The target is a DUF370 domain-containing protein from Clostridia.

Target sequence: MYLHIGRDMIVPQEEIVAIIDIDLSRKSDLTREFLQVAEVEGALQAVAKDEEPKSCIITTSKVYLSSISSATLLKRAESGKLNLF

Starting nanobody, numbered sequentially along the chain: DVQLVESGGGLVQPGGSLRLSCAASGRSVVTSAMGWFRQAPGKAREFVVAINVLGETYDAVSLEGRFTISRDNAKNTVYLQINSLRPEDTAVYYCASSRKILLNDYSDQGNYDYWGQGTLVTVSS

Structure prediction before any mutation:
């Protein structure tokens, strides 16, 4: 049901649109512009205040920068889905 | 309180190199946009380089890549490496930080909310 994305922040998994590696934002002008729009609209949030971001979690309402890798977050999300059985 | 403290300025010979430091407190250098500006005597403050939260760097094209920004999270410090120094690089160099995570224009000093006191770099002629 929830995905823990760092510190005390959890996100309902059903609201998650994408989890991407932060390096994609450096390789894609479209991703960079998307993040800039999110910042202007007040929807971009860094989860950790003093740790370098490694992943970007896109949800229906907000975009989060997390210091947890996209690989780790994807494993957490997939483990939760498998446990539904 | 946010504080930015520049250091490392001094007198250098043309063609030399210098590394400036900006020690930050009250904000993290890896979760804030950080920039370097400079002001030569009698001139307006101008953009040098910046680094954003994503690790992307932006530099003034006129400086021909001689200026490189980097960060050290363990020391909460930003560096400016200046190579191939020229007499026209003589200026007070300022470190700056923004409250925003990403900026539309990193060269616009109006987008930066916190500023250090500056450190003087003098390149002998």
């Amino acid at each position: 049901m929830y995905l823990h994305i760092g510190r005390d922040m959890i996100v309902p998994q059903e609201e998650i649109v994408a989890i991407i590696d932060i390096d994609l934002s450096r390789k894609s002008d479209l991703t960079r512009e998307f993040l800039q729009v999110a910042e202007v609209e007040g929807a971009l949030q860094a989860v950790a205040k003093d740790e370098e971001p490694k992943s970007c979690i896109i949800t229906t309402s907000k975009v989060y920068l997390s210091s947890i890798s996209s690989a780790t977050l994807l494993k957490r999300a997939e483990s939760g889905k498998l446990n539904l059985f | 309180d946010v504080q930015l403290v520049e250091s490392g300025g001094g007198l250098v010979q043309p063609g030399g190199s210098l590394r400036l430091s900006c020690a930050a407190s009250g904000r993290s250098v890896v979760t804030s946009a950080m920039g370097w500006f400079r002001q030569a005597p009698g001139k307006a403050r101008e953009f040098v380089v910046a680094i954003n939260v994503l690790g992307e760097t932006y530099d003034a094209v006129s400086l021909e890549g001689r200026f490189t920004i980097s960060r050290d999270n363990a020391k909460n410090t930003v560096y400016l490496q200046i190579n191939s120094l020229r007499p026209e690089d003589t200026a007070v160099y300022y470190c700056a930080s923004s409250r925003k995570i990403l900026l539309n224009d990193y060269s616009d000093q109006g987008n930066y909310d916190y500023w250090g006191q500056g450190t003087l770099v003098t390149v002998s002629s």

All structures and binding outcomes here are computed by a model, not measured.

## Step 1: Glu56Tyr

Swapping Glu56 for tyrosine in the binder's CDR2 makes binding far less likely, by the model. Glu56 lies against the target's helical Arg26 and Arg32, forming a salt bridge with the latter. The variant has no reliable placement, perhaps because this design depends on that charge pair. The starting nanobody remains the working design.

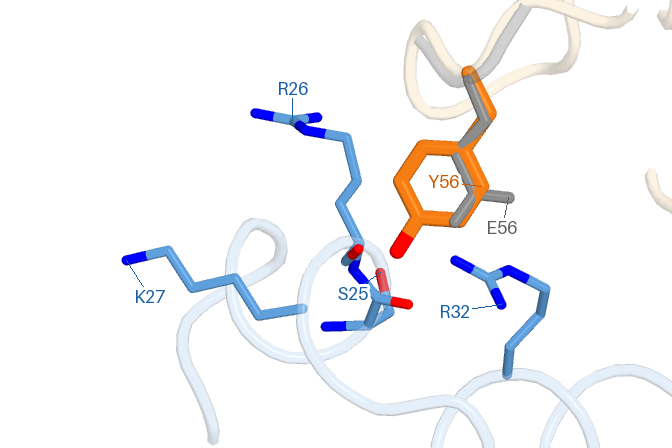
Glu56Tyr laid onto the earlier pose near target Arg26 and Arg32, with the old side chain gray, the new one orange and target residues blue. Each close-up shows one of several predicted models, with close polar atoms joined by dashes; the discussion ignores those that don't recur across predictions.

## Step 2: Val30Gln, Tyr58His, Asn104Arg

With these three swaps, the model finds binding much less likely. Val30 in CDR1 rests on the target's loop residues Glu51 and Glu52, while Tyr58 in CDR2 and Asn104 in CDR3 only graze target Arg32 and Gln36, respectively. No dependable pose emerges to separate their effects, and all are dropped.

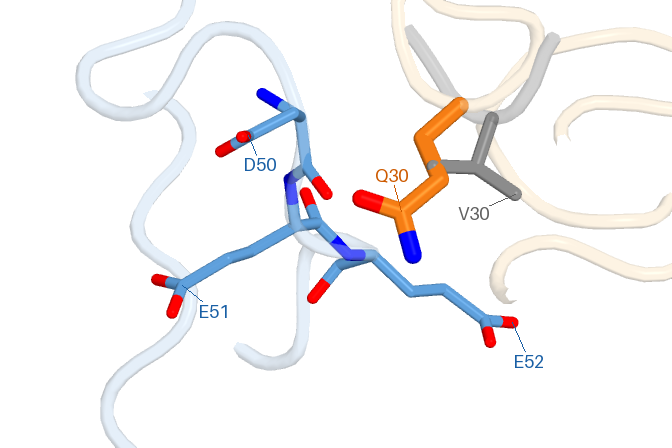
Val30Gln laid onto the earlier pose beside target Asp50, Glu51 and Glu52.

## Step 3: Thr31Ser, Glu56Tyr

This pair is far less likely to bind, by the model, and is set aside. Thr31 in CDR1 touches target Lys49 and hydrogen-bonds to its backbone. Serine keeps a hydroxyl, but the variant's position is uncertain. Glu56Tyr alone already does as poorly, so little is learned about serine.

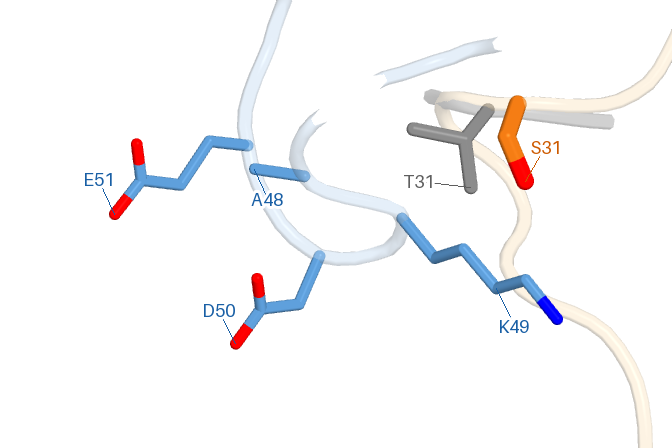
Thr31Ser near target Ala48, Lys49, Asp50 and Glu51.

## Step 4: Gly55Arg, Glu56Tyr

Together these CDR2 swaps lower the modelled likelihood of binding. Gly55 only brushes target Arg26. The pair adds a positive charge and removes a negative one near two target arginines, which may be unfavorable here, though the pose is too uncertain to tell. Neither is kept.

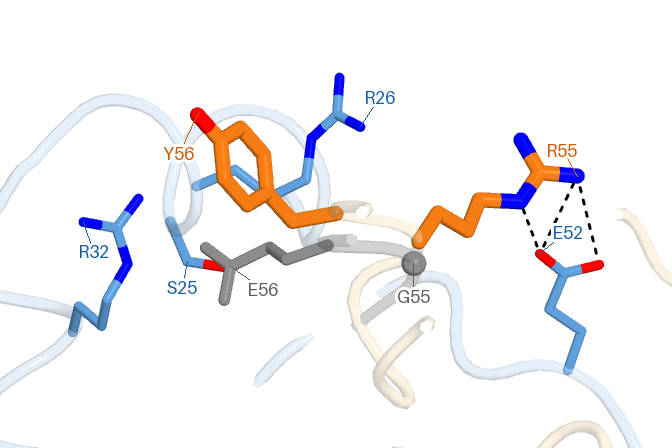
Gly55Arg and Glu56Tyr with target Ser25, Arg26, Arg32 and Glu52.

## Step 5: Leu54Ile

Leu54Ile leaves the design about as likely to bind, by the model. Leucine, in CDR2, contacts the target's hydrophobic Ile22 and Leu35. Isoleucine keeps Ile22 and the backbone hydrogen bond to target Arg26, but trades Leu35 for contact with Ser25 and Arg26. Either isomer seems to fit, and leucine stays.

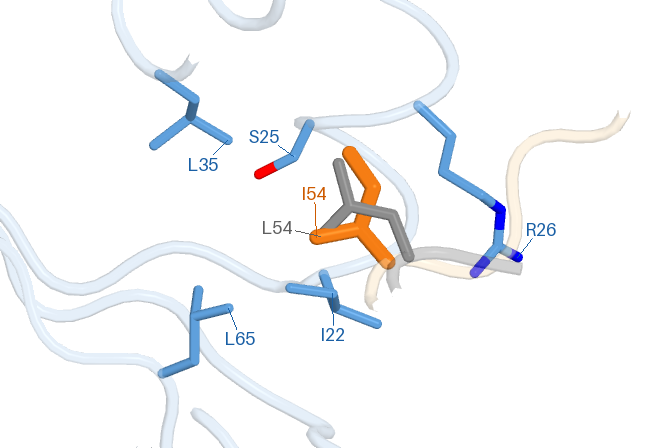
Leu54Ile among target Ile22, Ser25, Arg26 and Leu35.

## Step 6: Thr31Ser, Ile101Phe

The model rates this pair more likely to bind, and it becomes the working design. Ser31 preserves threonine's contacts with target Lys49. In CDR3, Phe101 keeps isoleucine's backbone hydrogen bond to target Glu39 and its contacts with strand residues Leu44 and Gln45, and also lies against Glu39 and Ala46. The ring's wider coverage plausibly helps, although neither swap is isolated.

Nearby, binder Lys100 gains contact with target Glu39, and Leu102 gains a backbone hydrogen bond to it while leaving Leu44. Binder Ser28 exchanges contact with target Asp50 for a hydrogen bond to the Lys49 backbone.

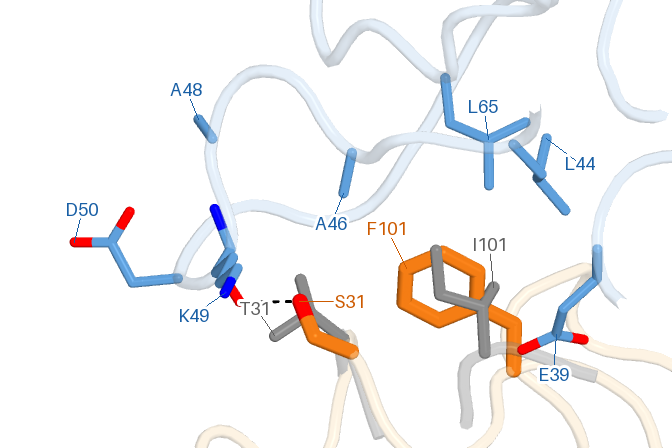
Ile101Phe and Thr31Ser with target Glu39, Leu44, Ala46 and Lys49.

## Step 7: Ser28Arg, Glu56Asp, Leu102Asn

Binding becomes far less likely in the model with these swaps, which are discarded. They remove Ser28's small hydroxyl side chain, shorten the acid that reaches target Arg32, and put a polar amide where Leu102 meets target Leu35 and Gln36. Any could contribute, and no trustworthy pose distinguishes them.

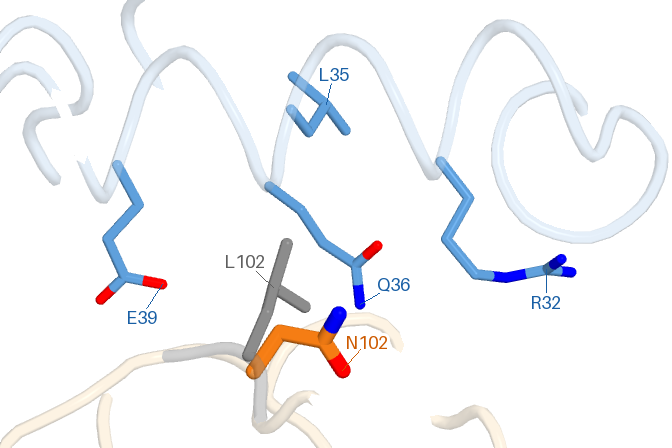
Leu102Asn laid onto the earlier pose near target Arg32, Leu35, Gln36 and Glu39.

## Step 8: Lys100Arg, Phe101Leu, Leu102Trp

This CDR3 variant is much less likely to bind, by the model, and is not kept. All three original residues engage target Glu39. Losing the ring at 101 or crowding the helix with tryptophan at 102 might disturb the fit, but the model cannot place the variant securely.

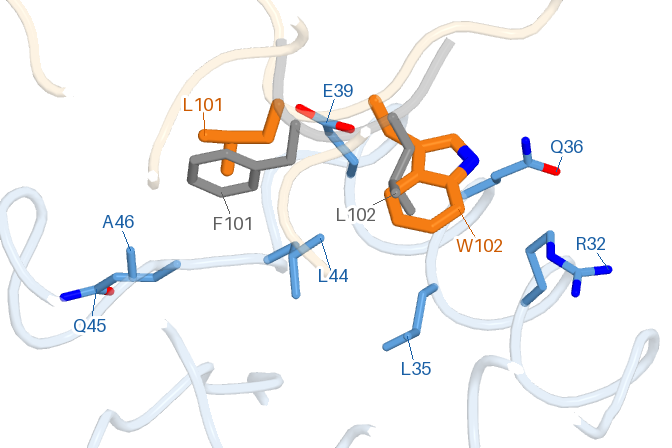
Phe101Leu and Leu102Trp laid onto the earlier pose near target Leu35, Glu39, Leu44 and Ala46.

## Step 9: Ser31Thr, Asn104Asp

These swaps raise the modelled likelihood of binding, and both enter the working design. The restored Thr31 meets target Lys49 just as serine does, and Asp104, like asparagine, only skims target Gln36. The contacts do not explain the gain.

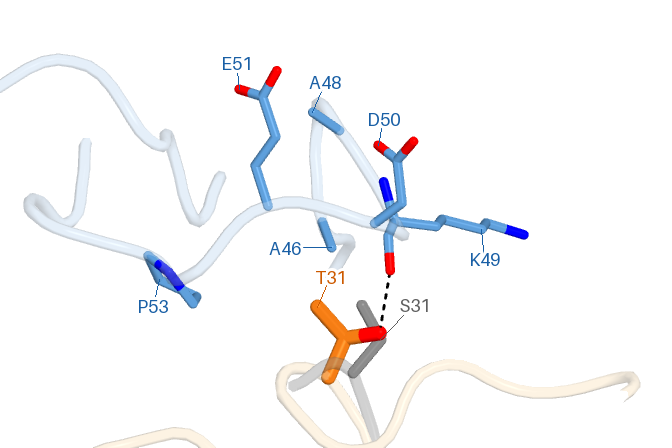
Ser31Thr near target Ala48, Lys49, Asp50 and Pro53.

## Step 10: Leu54Ile, Gly55Arg, Phe101Tyr

By the model, this combination is more likely to bind, and all three swaps are carried forward. Ile54 keeps leucine's contacts. Where glycine offered almost nothing, Arg55 forms salt bridges with target Asp23 and Glu52, despite lying against the like-charged Arg26. Tyr101 retains the ring contacts and adds a hydrogen bond to the target's Ala46 backbone, while binder Thr31 now touches target Pro53. The new polar interactions are plausible contributors, but their shares are unknown.

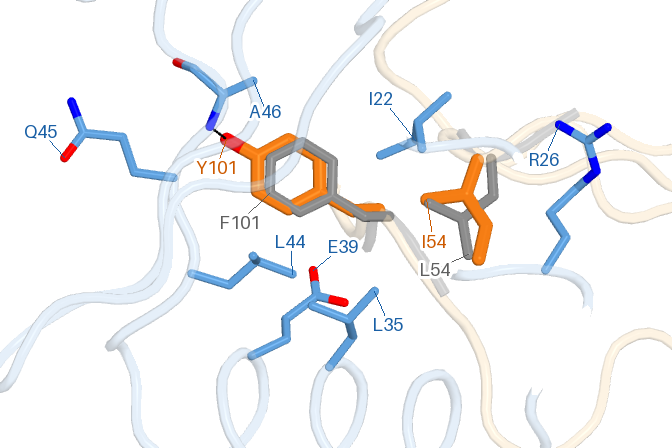
Phe101Tyr and Leu54Ile with target Ile22, Arg26, Leu35, Glu39, Leu44 and Ala46.

## Step 11: Leu103Glu

Glutamate at this CDR3 position makes binding less likely, by the model, so leucine stays. Both residues hydrogen-bond to target Gln36 through their backbone, leaving the decline unexplained by contacts. An added charge near the target's acidic helix is one possible cost.

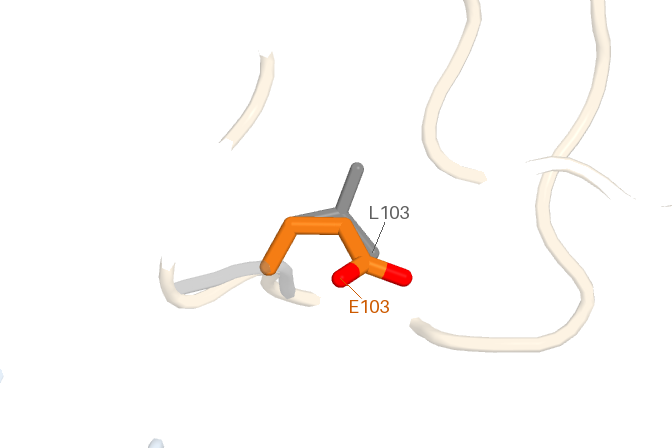
Leu103Glu, with no target residue close enough to be drawn.

## Step 12: Ser28Thr, Arg55Gly

The modelled likelihood of binding falls sharply with this pair, and it is rejected. Thr28 keeps the hydrogen bond to the target's Lys49 backbone and adds contact with Lys49 and Asp50. Gly55 forfeits the salt bridges to target Asp23 and Glu52. That loss is the likelier cause, though it is not tested alone.

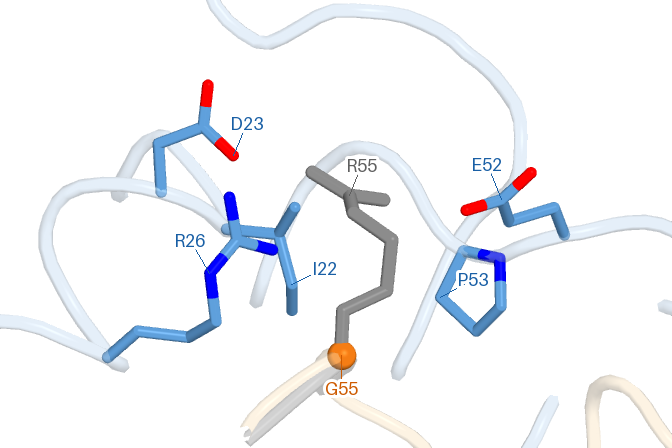
Arg55Gly near target Asp23, Arg26 and Glu52.

## Step 13: Val30Asn, Tyr58Gln, Leu103Glu

This variant is far less likely to bind, by the model, and the working design stands. Asn30 adds a hydrogen bond to the target's Asp50 backbone, Gln58 makes no lasting contact, and Glu103's backbone bond moves from target Gln36 to Arg32. Other hydrogen bonds appear, but binder Ile54 loses target Leu35 and Thr31 loses Pro53. The new bonds apparently do not compensate, and Leu103Glu is already unfavorable alone.

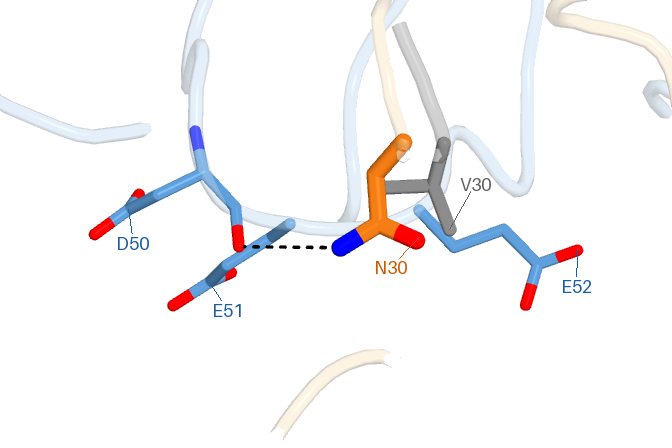
Val30Asn beside target Asp50, Glu51 and Glu52.

## Step 14: Ser28Asn, Leu102Arg

The model judges this pair much less likely to bind, and neither swap is retained. Asparagine alters the residue that bonds to the target's Lys49 backbone, and arginine brings charge toward hydrophobic target Leu35. The latter seems a poor match, but there is no reliable pose to confirm it.

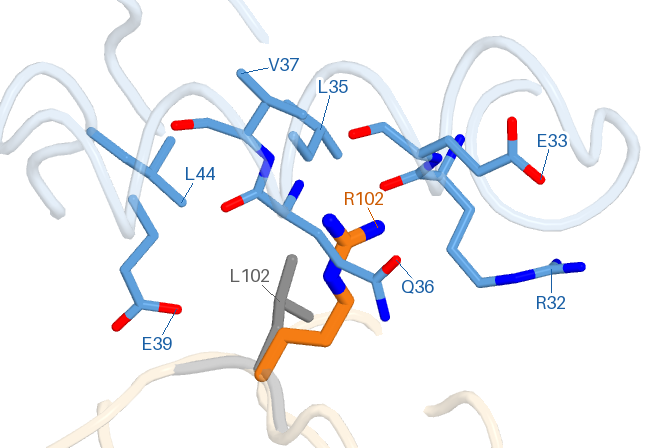
Leu102Arg laid onto the earlier pose near target Leu35, Gln36 and Glu39.

## Step 15: Val30His, Ile54Thr

With these swaps, binding is far less likely in the model, and both are dropped. Histidine is bulkier than the valine resting on target Glu51 and Glu52, and threonine offers less hydrophobic surface to target Ile22 and Leu35. Either may matter, since the variant finds no convincing placement.

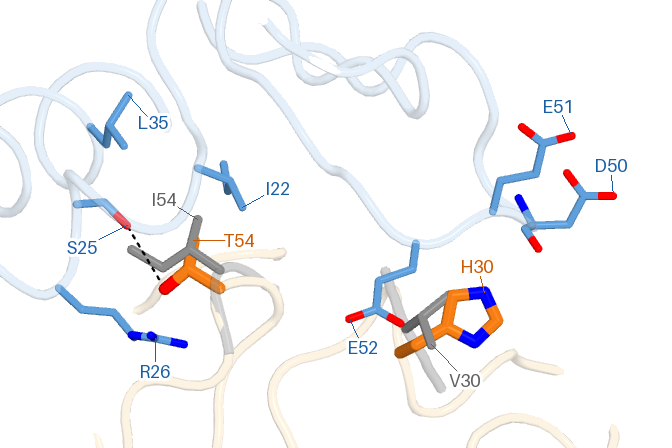
Val30His and Ile54Thr with target Ile22, Leu35, Glu51 and Glu52.

## Step 16: Thr31Val

Thr31Val leaves the modelled chance of binding essentially unchanged. Valine still touches target Lys49 but loses the hydrogen bond to its backbone and the Pro53 contact. Binder Ser28's bond to Lys49 also disappears. These bonds therefore seem dispensable here, although threonine stays.

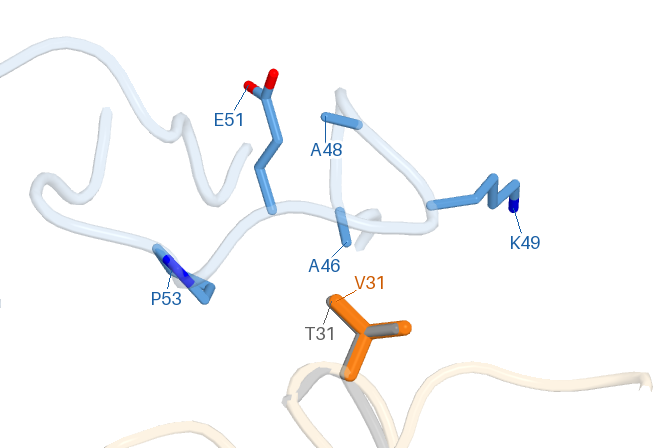
Thr31Val near target Ala48, Lys49 and Pro53.

## Step 17: Glu56Tyr

On the present working design, Glu56Tyr makes binding more likely, by the model, and is adopted. Tyrosine lies against target Arg26 and Arg32, replacing the Arg32 salt bridge with a hydrogen bond. Aromatic rings often pair well with arginine. Binder Val53 gains target Leu65 and Ile54 gains Arg32, while Thr31 loses Pro53, and Leu102 and Leu103 lose Gln36.

The same swap is strongly unfavorable in step 1. Ile54, Arg55, Tyr101 and Asp104 may now hold the binder well enough to spare the salt bridge, though step 4 shows that Arg55 alone is insufficient.

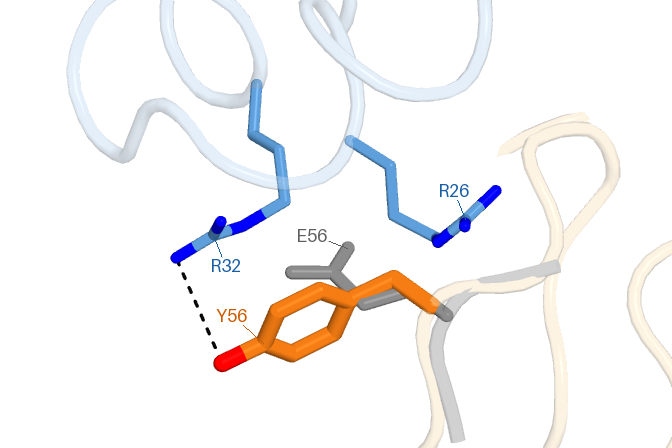
Glu56Tyr with target Arg26 and Arg32.

## Step 18: Tyr101Val, Leu102Met

This pair is far less likely to bind, by the model, and is discarded. Valine lacks the ring and hydroxyl that span target Glu39 and Leu44 to Ala46, while methionine puts a more flexible chain beside target Leu35. Lost coverage at 101 is a reasonable suspect, but the pose is unresolved and the swaps are not separated.

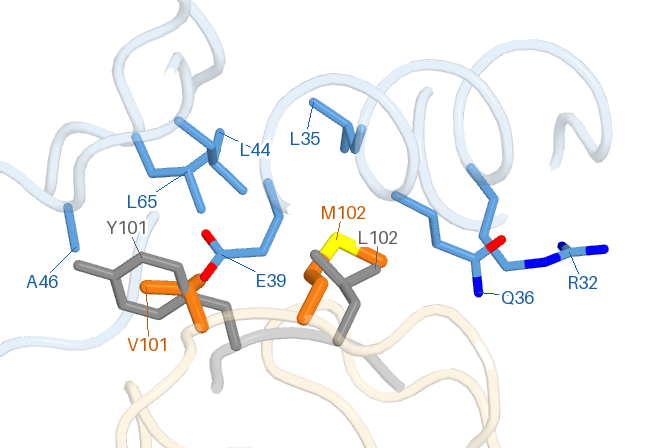
Tyr101Val and Leu102Met with target Leu35, Glu39, Leu44 and Ala46.

## Step 19: Lys100Arg, Tyr101Phe

The model finds this variant about as likely to bind, and the working design stays. Arg100 touches target Glu39 as lysine does. Phe101 keeps the ring contacts without the hydrogen bond to target Ala46, and binder Tyr56's bond to target Arg32 and Val53's contact with Leu65 also lapse. The ring at 101 appears to matter more than its hydroxyl.

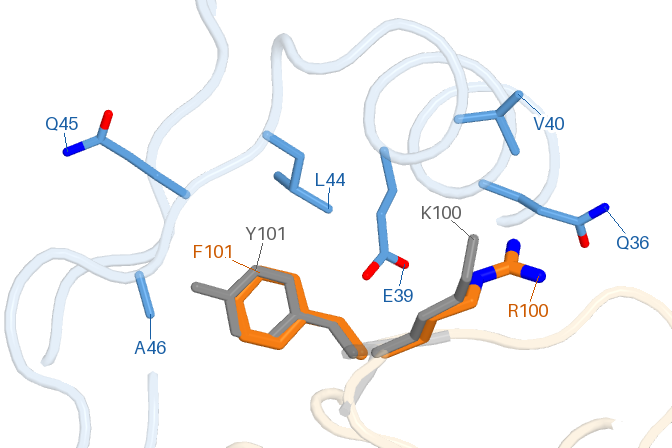
Tyr101Phe and Lys100Arg near target Glu39, Leu44, Gln45 and Ala46.

## The final design

The best design comes from step 17 and carries Leu54Ile, Gly55Arg, Glu56Tyr, Ile101Tyr and Asn104Asp. By the model, it is far more likely to bind than the starting nanobody, and its interface is predicted with confidence.

Final sequence: DVQLVESGGGLVQPGGSLRLSCAASGRSVVTSAMGWFRQAPGKAREFVVAINVIRYTYDAVSLEGRFTISRDNAKNTVYLQINSLRPEDTAVYYCASSRKYLLDDYSDQGNYDYWGQGTLVTVSS

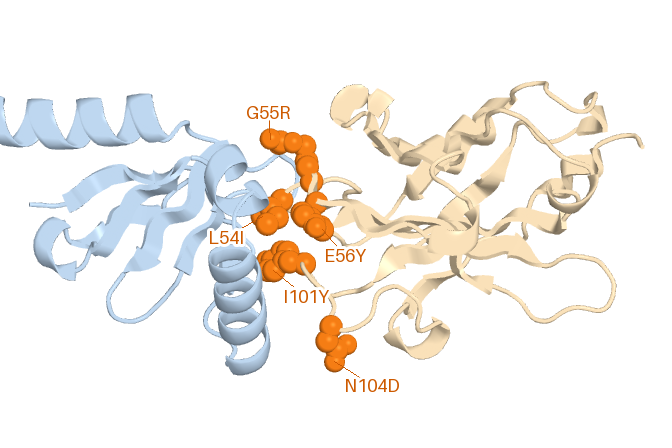
The whole final complex, with the target pale blue, the binder pale orange and side chains that differ from the start as orange spheres.

In CDR2, the predictions favor leucine or isoleucine at 54 against target Ile22 and Leu35, and arginine at 55 bridging target Asp23 and Glu52. Position 56 faces target Arg26 and Arg32, where glutamate is preferred in the starting design and tyrosine after the other changes.

In CDR3, they favor an aromatic ring at 101 across target Glu39 and the Leu44 to Ala46 strand, with lysine or arginine at 100 and leucine at 102 beside target Leu35. Along the target's Lys49 to Glu52 loop, the favored designs keep small side chains at binder positions 28, 30 and 31, supported by framework Arg71 pairing with target Glu52 and Asn73 bonding to the Asp50 backbone.

The predictions argue against glutamate at 103. They also discourage replacing Ser28, Val30 or Leu102, putting threonine at 54, returning to glycine at 55 or removing the ring at 101, although this evidence comes only from combined swaps.